# Fitting a minibinder to a Streptomyces STAS domain

The binder covers a mostly helical surface of a STAS domain-containing protein from Streptomyces. Leucines and alanines form a nonpolar patch that runs into a loop, with a group of arginines alongside.

Target sequence: MDATQPIVVRIAGNVTPADVPRLCDELCAQLMDTDATEAICDVGELGRPDLAAVNAVARLQLTARRMGCRILLRNAAPELRALLDLAGLGEAARPIAPARAGPGAGRDPSPD

Starting binder, 69 residues: PNIFEDIIEKMEKAGMGDELKPYKKAYRRLKERARKVKDEKAKKKLEKLIEEIVEIWEDKLKELLAEAN

A model of the two together, with the target as the first chain:
């Protein structure tokens, strides 16, 4: 029995504006039960990689930040990753955190 | 209207300029891409995309600014 499971919030299907508060509430509820400093946003079952999905990721990222936690994306389609990168959210789109904290994490964004 | 630029000024005045760096870079890239697009339909789609992305940034940055104050 492994009690140290990662916190995962899943986005599936096509994102609607009503989904965003629900997803954020789900994340908050899971973070309140743990001392996690990272949470995974799993988008492998996202139906359409569009700006509504980007907005959901951005709001989850803000919610996690308020709780001292950062969001890492998992299973992001290349098109969603491209949209996130265009929107300046590309660091959240990277799969799996690096082995050590690297440059550009949050405070030192990628150069031009 | 440049609501995004107004938010940028407020955040820089509040000492939050580092929070802006990825968004300023992304905005510059998006505007440059739109300027280079020759197909008018594709250009309009990209400009609409930029407007929607800016709205996402505005919502996030306004909340960050409010939390800092």
């Amino acid at each position: 029995m492994d009690a140290t499971q990662p916190i995962v919030v899943r986005i599936a299907g096509n994102v609607t504006p009503a989904d965003v508060p629900r997803l954020c509430d789900e994340l908050c509820a899971q973070l309140m039960d743990t001392d996690a400093t990272e949470a995974i946003c799993d988008v492998g079952e996202l139906g359409r990689p569009d700006l509504a999905a980007v907005n959901a990721v951005a709001r989850l990222q803000l919610t996690a930040r308020r709780m001292g936690c950062r969001i890492l994306l998992r299973n992001a389609a290349p098109e969603l990753r491209a949209l996130l990168d265009l929107a300046g959210l590309g660091e959240a789109a990277r799969p799996i955190a690096p082995a050590r904290a690297g440059p550009g994490a949050g405070r030192d964004p990628s150069p031009d | 209207p440049n609501i995004f630029e107004d938010i940028i000024e407020k955040m820089e005045k509040a000492g939050m300029g580092d929070e802006l760096k990825p968004y300023k870079k992304a905005y510059r890239r998006l505007k440059e891409r739109a300027r280079k697009v020759k197909d008018e339909k594709a250009k309009k789609k990209l400009e609409k995309l930029i407007e929607e992305i800016v709205e996402i940034w505005e919502d996030k940055l306004k909340e960050l600014l409010a939390e800092a104050n």

All structures here are computed, so every effect on binding is a prediction rather than a measurement. Each round makes one or two swaps in the incumbent, the best design so far. Residues belong to the binder unless marked as the target's.

## 1. What does Trp57Met + Glu63Asp do?

The pair scores below the starting design. On helix 3, Trp57 lies against target Ala87 and hydrogen-bonds to its backbone, while Glu63 pairs with target Arg59 and Arg66. Methionine's side chain cannot donate that hydrogen bond, a possible cost, but the variant has no reliable placement to inspect.

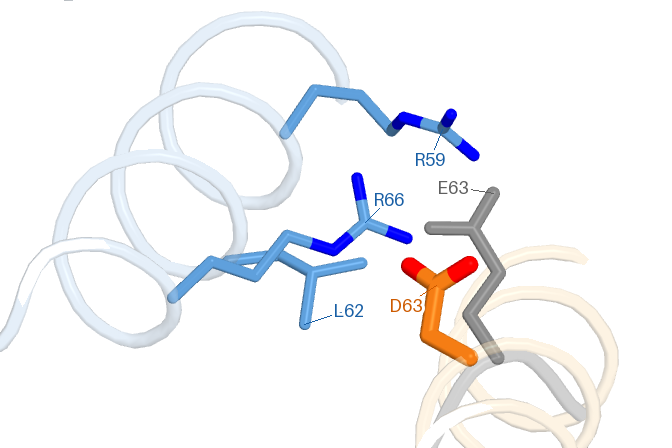
Glu63Asp overlaid on the earlier pose near target Arg59, Leu62 and Arg66, with the old side chain gray, the new orange and target residues blue. Throughout, dashed lines are the polar contacts of just the one model drawn; the text counts only contacts that most of the models share.

## 2. How does Ala26Lys fare?

It is predicted to weaken binding. Ala26, on helix 2, just grazes target Leu86, Ala87 and Gly88. A long, charged lysine probably suits this uncharged spot poorly, though its position is uncertain.

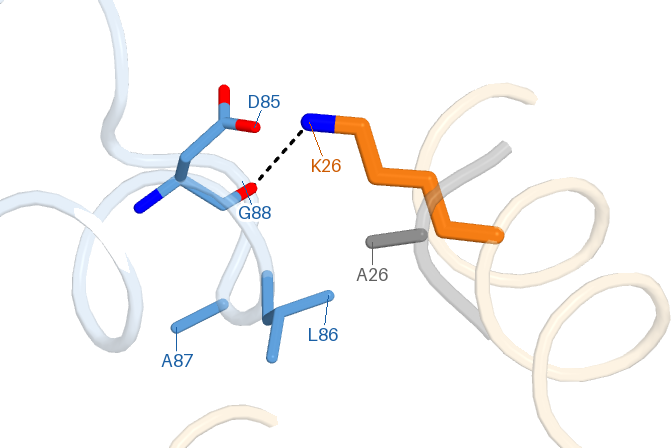
Ala26Lys beside target Asp85, Leu86, Ala87 and Gly88.

## 3. What comes of Glu63Asp + Glu67Asp?

This variant scores above the start and becomes the incumbent. Both shorter acids keep their salt bridges, Asp63 with target Arg59 and Arg66, and Asp67 with target Arg66, though they give up some packing. Binder Asp59 also gains a bridge to target Arg59. Shorter side chains may align helix 3 better with the arginines.

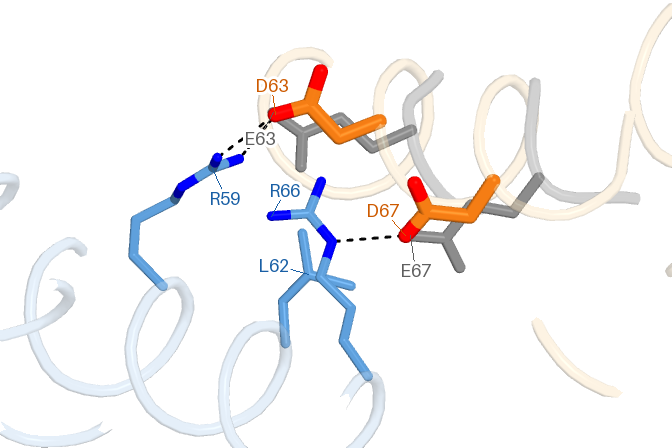
Glu63Asp + Glu67Asp with target Arg59, Leu62 and Arg66.

## 4. How does Leu30His + Ile53Trp compare?

Predicted binding weakens sharply. In the incumbent, Leu30 meets target Leu86, and Ile53 sits against target Leu51 and Ala87. Histidine's polarity or tryptophan's bulk could spoil this nonpolar fit, but the model finds no convincing arrangement.

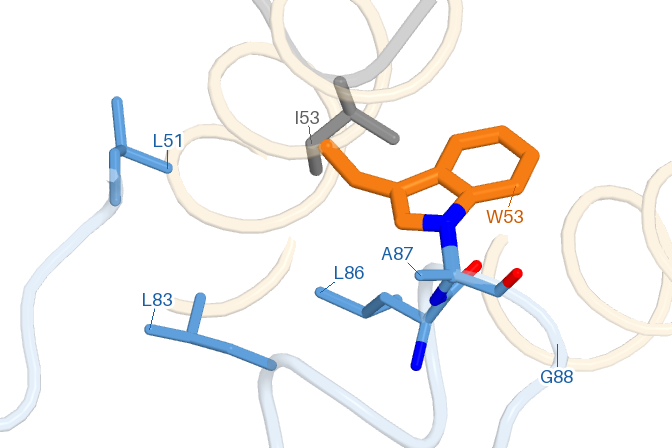
Ile53Trp among target Leu51, Leu83, Leu86 and Ala87.

## 5. What happens with Arg33Phe + Asp67Gln?

The design scores far below the incumbent and cannot be placed reliably. Arg33 only brushes target Leu86, whereas Asp67 pairs with target Arg66. Losing that acid is a plausible cause, although the new aromatic ring may also matter.

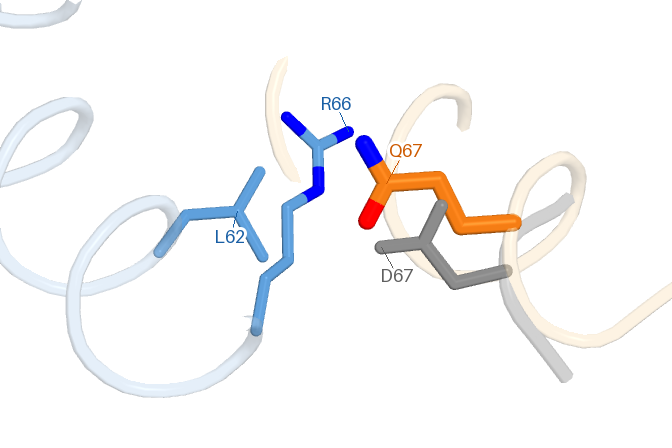
Asp67Gln overlaid on the earlier pose beside target Leu62 and Arg66.

## 6. What about Glu19Asp + Asp67Val?

These swaps are predicted to weaken binding greatly. Glu19 reaches from helix 2 to form a salt bridge with target Arg65. Aspartate may fall short, and valine cannot replace Asp67's attraction to target Arg66. Without a trustworthy pose, these remain inferences.

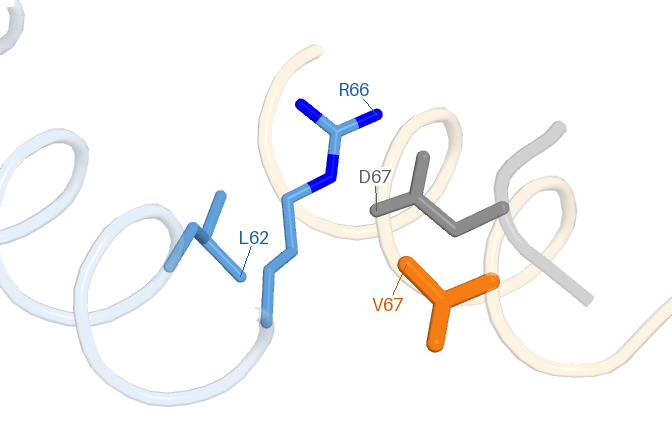
Asp67Val near target Leu62 and Arg66.

## 7. Where does Leu49Thr + Lys60Arg land?

It scores above the incumbent, and both swaps carry forward. Thr49 still rests against target Leu51. Arg60 keeps lysine's hydrogen bond to target Gln61, adds one to the backbone of target Ala58, and lies against target Leu89. Elsewhere, Pro22 settles onto target Gly88. Arginine's broader hydrogen-bonding head may outweigh its closeness to the positive target Arg65, though neither swap is tested alone.

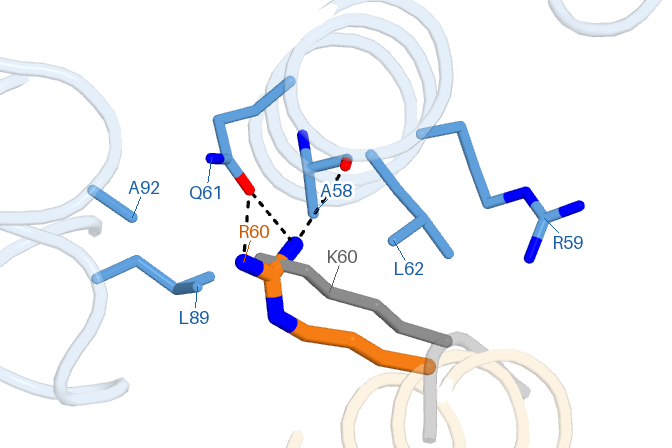
Lys60Arg with target Ala58, Gln61, Leu62 and Leu89.

## 8. What does Glu19Leu + Leu64Met change?

The result scores far below the incumbent. Leu19 loses the salt bridge to target Arg65, and Met64 only skims that arginine, where Leu64 nestled against both it and target Leu62. The binder shifts, gaining contacts around target Leu86 while shedding others, which apparently makes a poor trade.

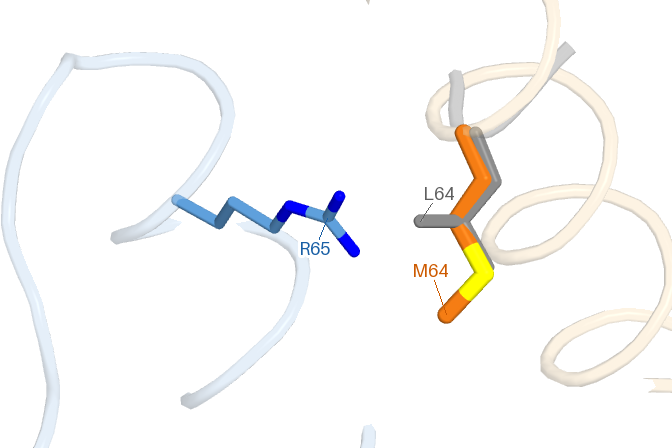
Leu64Met near target Arg65, with the old binder overlaid on the new pose.

## 9. How does Ala26Pro + Leu30Ile turn out?

Binding is predicted to weaken substantially, and no dependable pose emerges. Both positions face the region around target Leu86. Proline may disrupt helix 2, and isoleucine, branching nearer the backbone, may not reproduce leucine's fit.

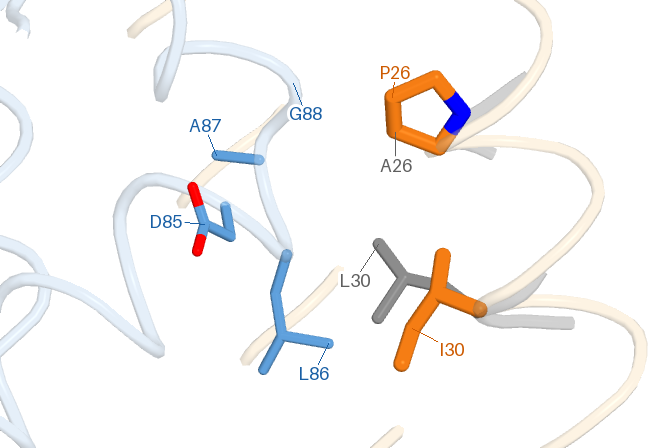
Ala26Pro + Leu30Ile overlaid on the earlier pose near target Asp85 through Gly88.

## 10. What follows from Glu19Gln + Ala26Leu?

This pair scores far below the incumbent. Glutamine removes the charge facing target Arg65, while leucine adds bulk near target Ala87 and Gly88. The placement is uncertain, but crowding at position 26 would also fit the lysine result.

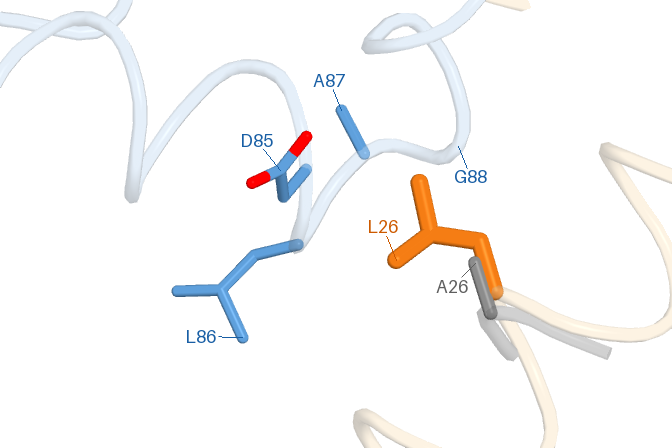
Ala26Leu overlaid on the earlier pose beside target Leu86, Ala87 and Gly88.

## 11. How does Glu52Ser + Ile56Met perform?

It is predicted to weaken binding markedly. Serine retains little of Glu52's contact with target Leu51, while Met56 keeps touching target Asn55 and also reaches target Val54. Lost packing from glutamate's carbon chain may contribute, but these modest changes hardly explain so large a drop.

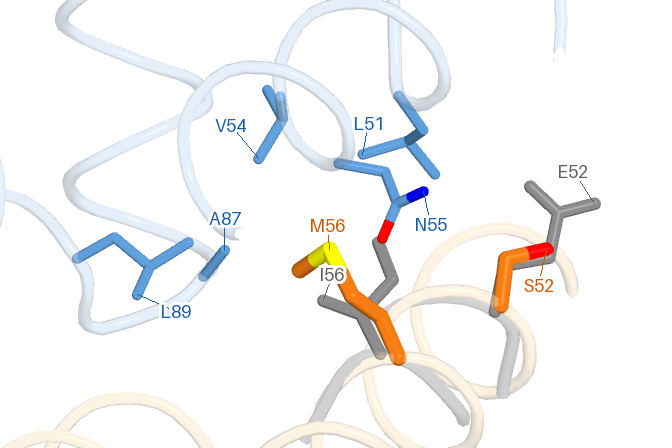
Glu52Ser + Ile56Met near target Leu51, Val54 and Asn55, with the old binder overlaid on the new pose.

## 12. What is the effect of Pro22Ile + Ile56Tyr?

The variant scores far below the incumbent. Pro22 lies against target Gly88, and Ile56 against target Asn55. Larger replacements may overcrowd these sites, although the modeled complex is too uncertain to show it.

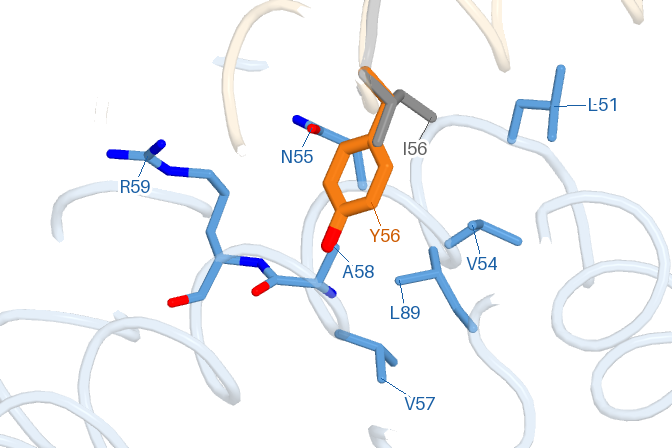
Ile56Tyr overlaid on the earlier pose near target Val54, Asn55 and Ala58.

## 13. How does Arg60Met + Asp63Asn compare?

Predicted binding weakens. Met60 touches target Ala58 and Leu89 but loses arginine's hydrogen bonds. Asn63 preserves the packing, yet its link to target Arg66 changes from a salt bridge to a hydrogen bond. Together they suggest that packing does not replace the polar and charged partnerships here.

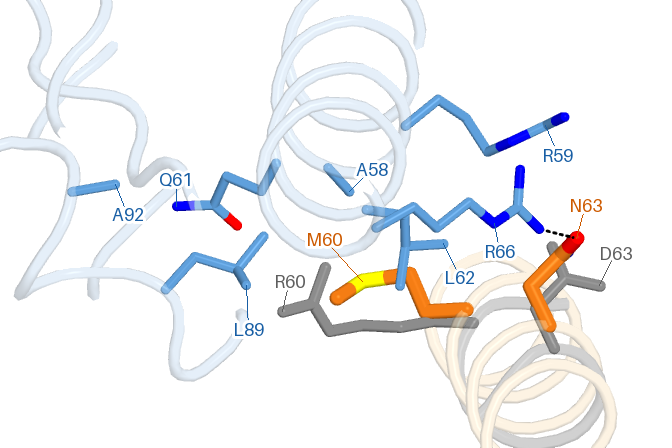
Arg60Met + Asp63Asn with target Ala58, Gln61, Arg66 and Leu89.

## 14. What happens with Ile53Glu + Asp67Met?

The design scores far below the incumbent, without a credible pose. Glutamate brings charge to the nonpolar site by target Leu51 and Ala87, while methionine removes charge opposite target Arg66. Either mismatch could be responsible.

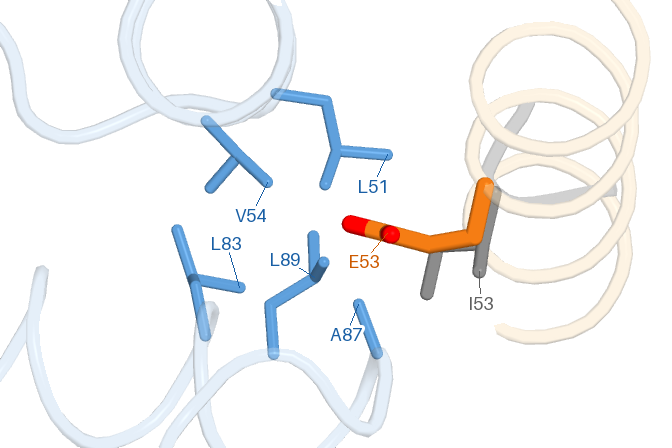
Ile53Glu overlaid on the earlier pose among target Leu51, Val54 and Ala87.

## 15. How does Tyr23Phe fare?

The swap is predicted to strengthen binding and joins the incumbent. Tyr23, on helix 2, touches target Leu89, whereas Phe23 has no lasting target contact. Trp57 moves its packing from target Ala87 to Leu89, and Arg60 loses its bond to target Ala58. Removing the hydroxyl may help indirectly, by letting the tryptophan settle differently.

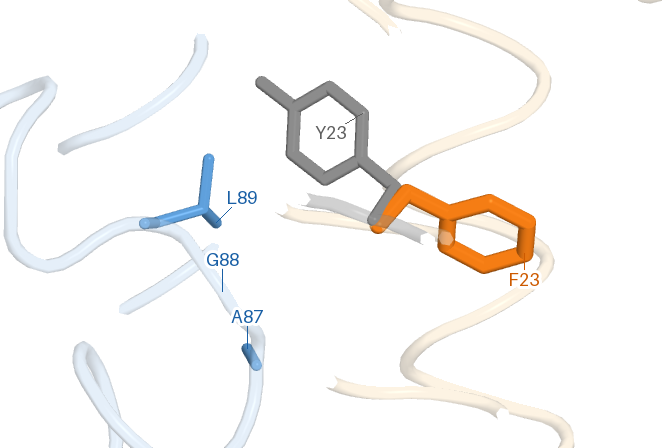
Tyr23Phe near target Ala87, Gly88 and Leu89.

## 16. What does Lys31Leu do?

It scores about level with the incumbent and is not kept. Neither side chain at this helix 2 position steadily engages the target, which probably explains the indifference.

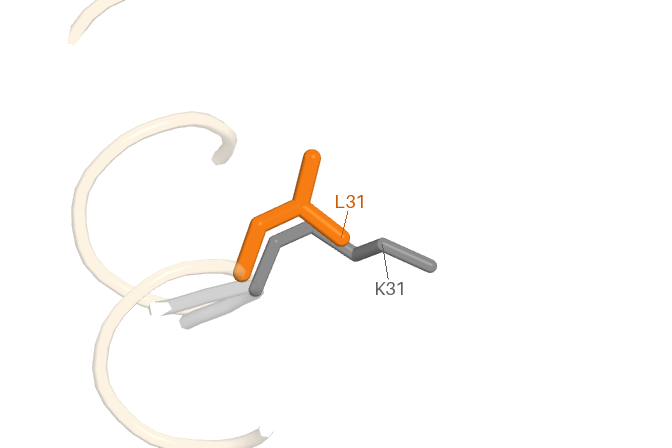
Lys31Leu, with no target residue near enough to draw.

## 17. What comes of Gly17Asn + Glu55Ala?

The pair scores above the incumbent and is kept. Neither position holds a target contact before or after. Glu19 loses its bridge to target Arg65, Pro22 leaves target Gly88, and Arg60 no longer sits close to target Arg65. Reduced repulsion or alanine's preference for helices might help, but the contacts offer no clear explanation.

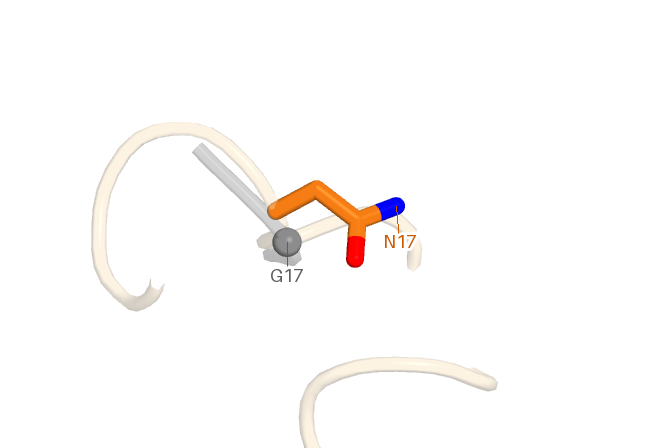
Gly17Asn, with no target residue within drawing range.

## What this target wants

The best design comes from round 17 and scores far above the start. It carries Gly17Asn + Tyr23Phe + Leu49Thr + Glu55Ala + Lys60Arg + Glu63Asp + Glu67Asp, and its interface is modeled with confidence.

Final sequence: PNIFEDIIEKMEKAGMNDELKPFKKAYRRLKERARKVKDEKAKKKLEKTIEEIVAIWEDRLKDLLADAN

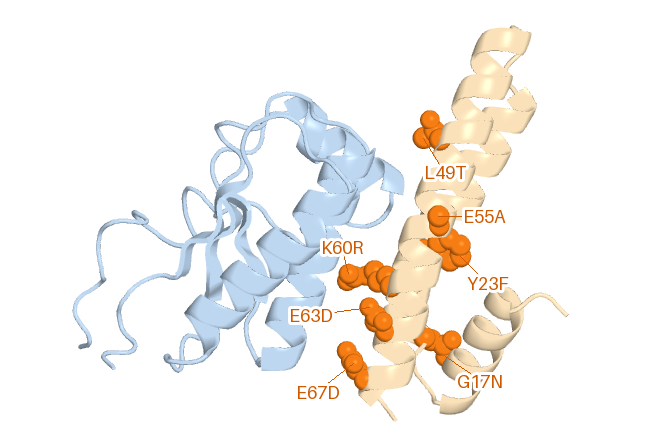
The final complex, with the target pale blue, the binder pale orange and side chains that differ from the start as orange spheres.

The predictions favor short acids along helix 3: Asp59 pairs with target Arg59, Asp63 with target Arg66, and Asp67 with target Arg65 and Arg66. Beside them, they favor large side chains that both pack and donate hydrogen bonds. Arg60 bonds to target Gln61 and Trp57 to the backbone of target Ala87, and both rest on target Leu89.

Elsewhere, the favored interface uses medium-sized nonpolar residues: Leu30 against target Leu86, Ile53 against target Leu51 and Ala87, Ile56 against target Asn55, and Leu64 against target Leu62 and Arg65. Glu52 also covers target Leu51, and Arg29 bonds to the backbone of target Asp85. On helix 2, the predictions prefer a small alanine at 26 and phenylalanine over tyrosine at 23.

They disfavor neutralizing Asp63 or Asp67, putting charge or bulk at 26 or 53, and placing proline at 26. Variants replacing Glu19 also score poorly, although its salt bridge is absent from the final model. Most of these warnings come from paired swaps, so the blame on any single residue is tentative.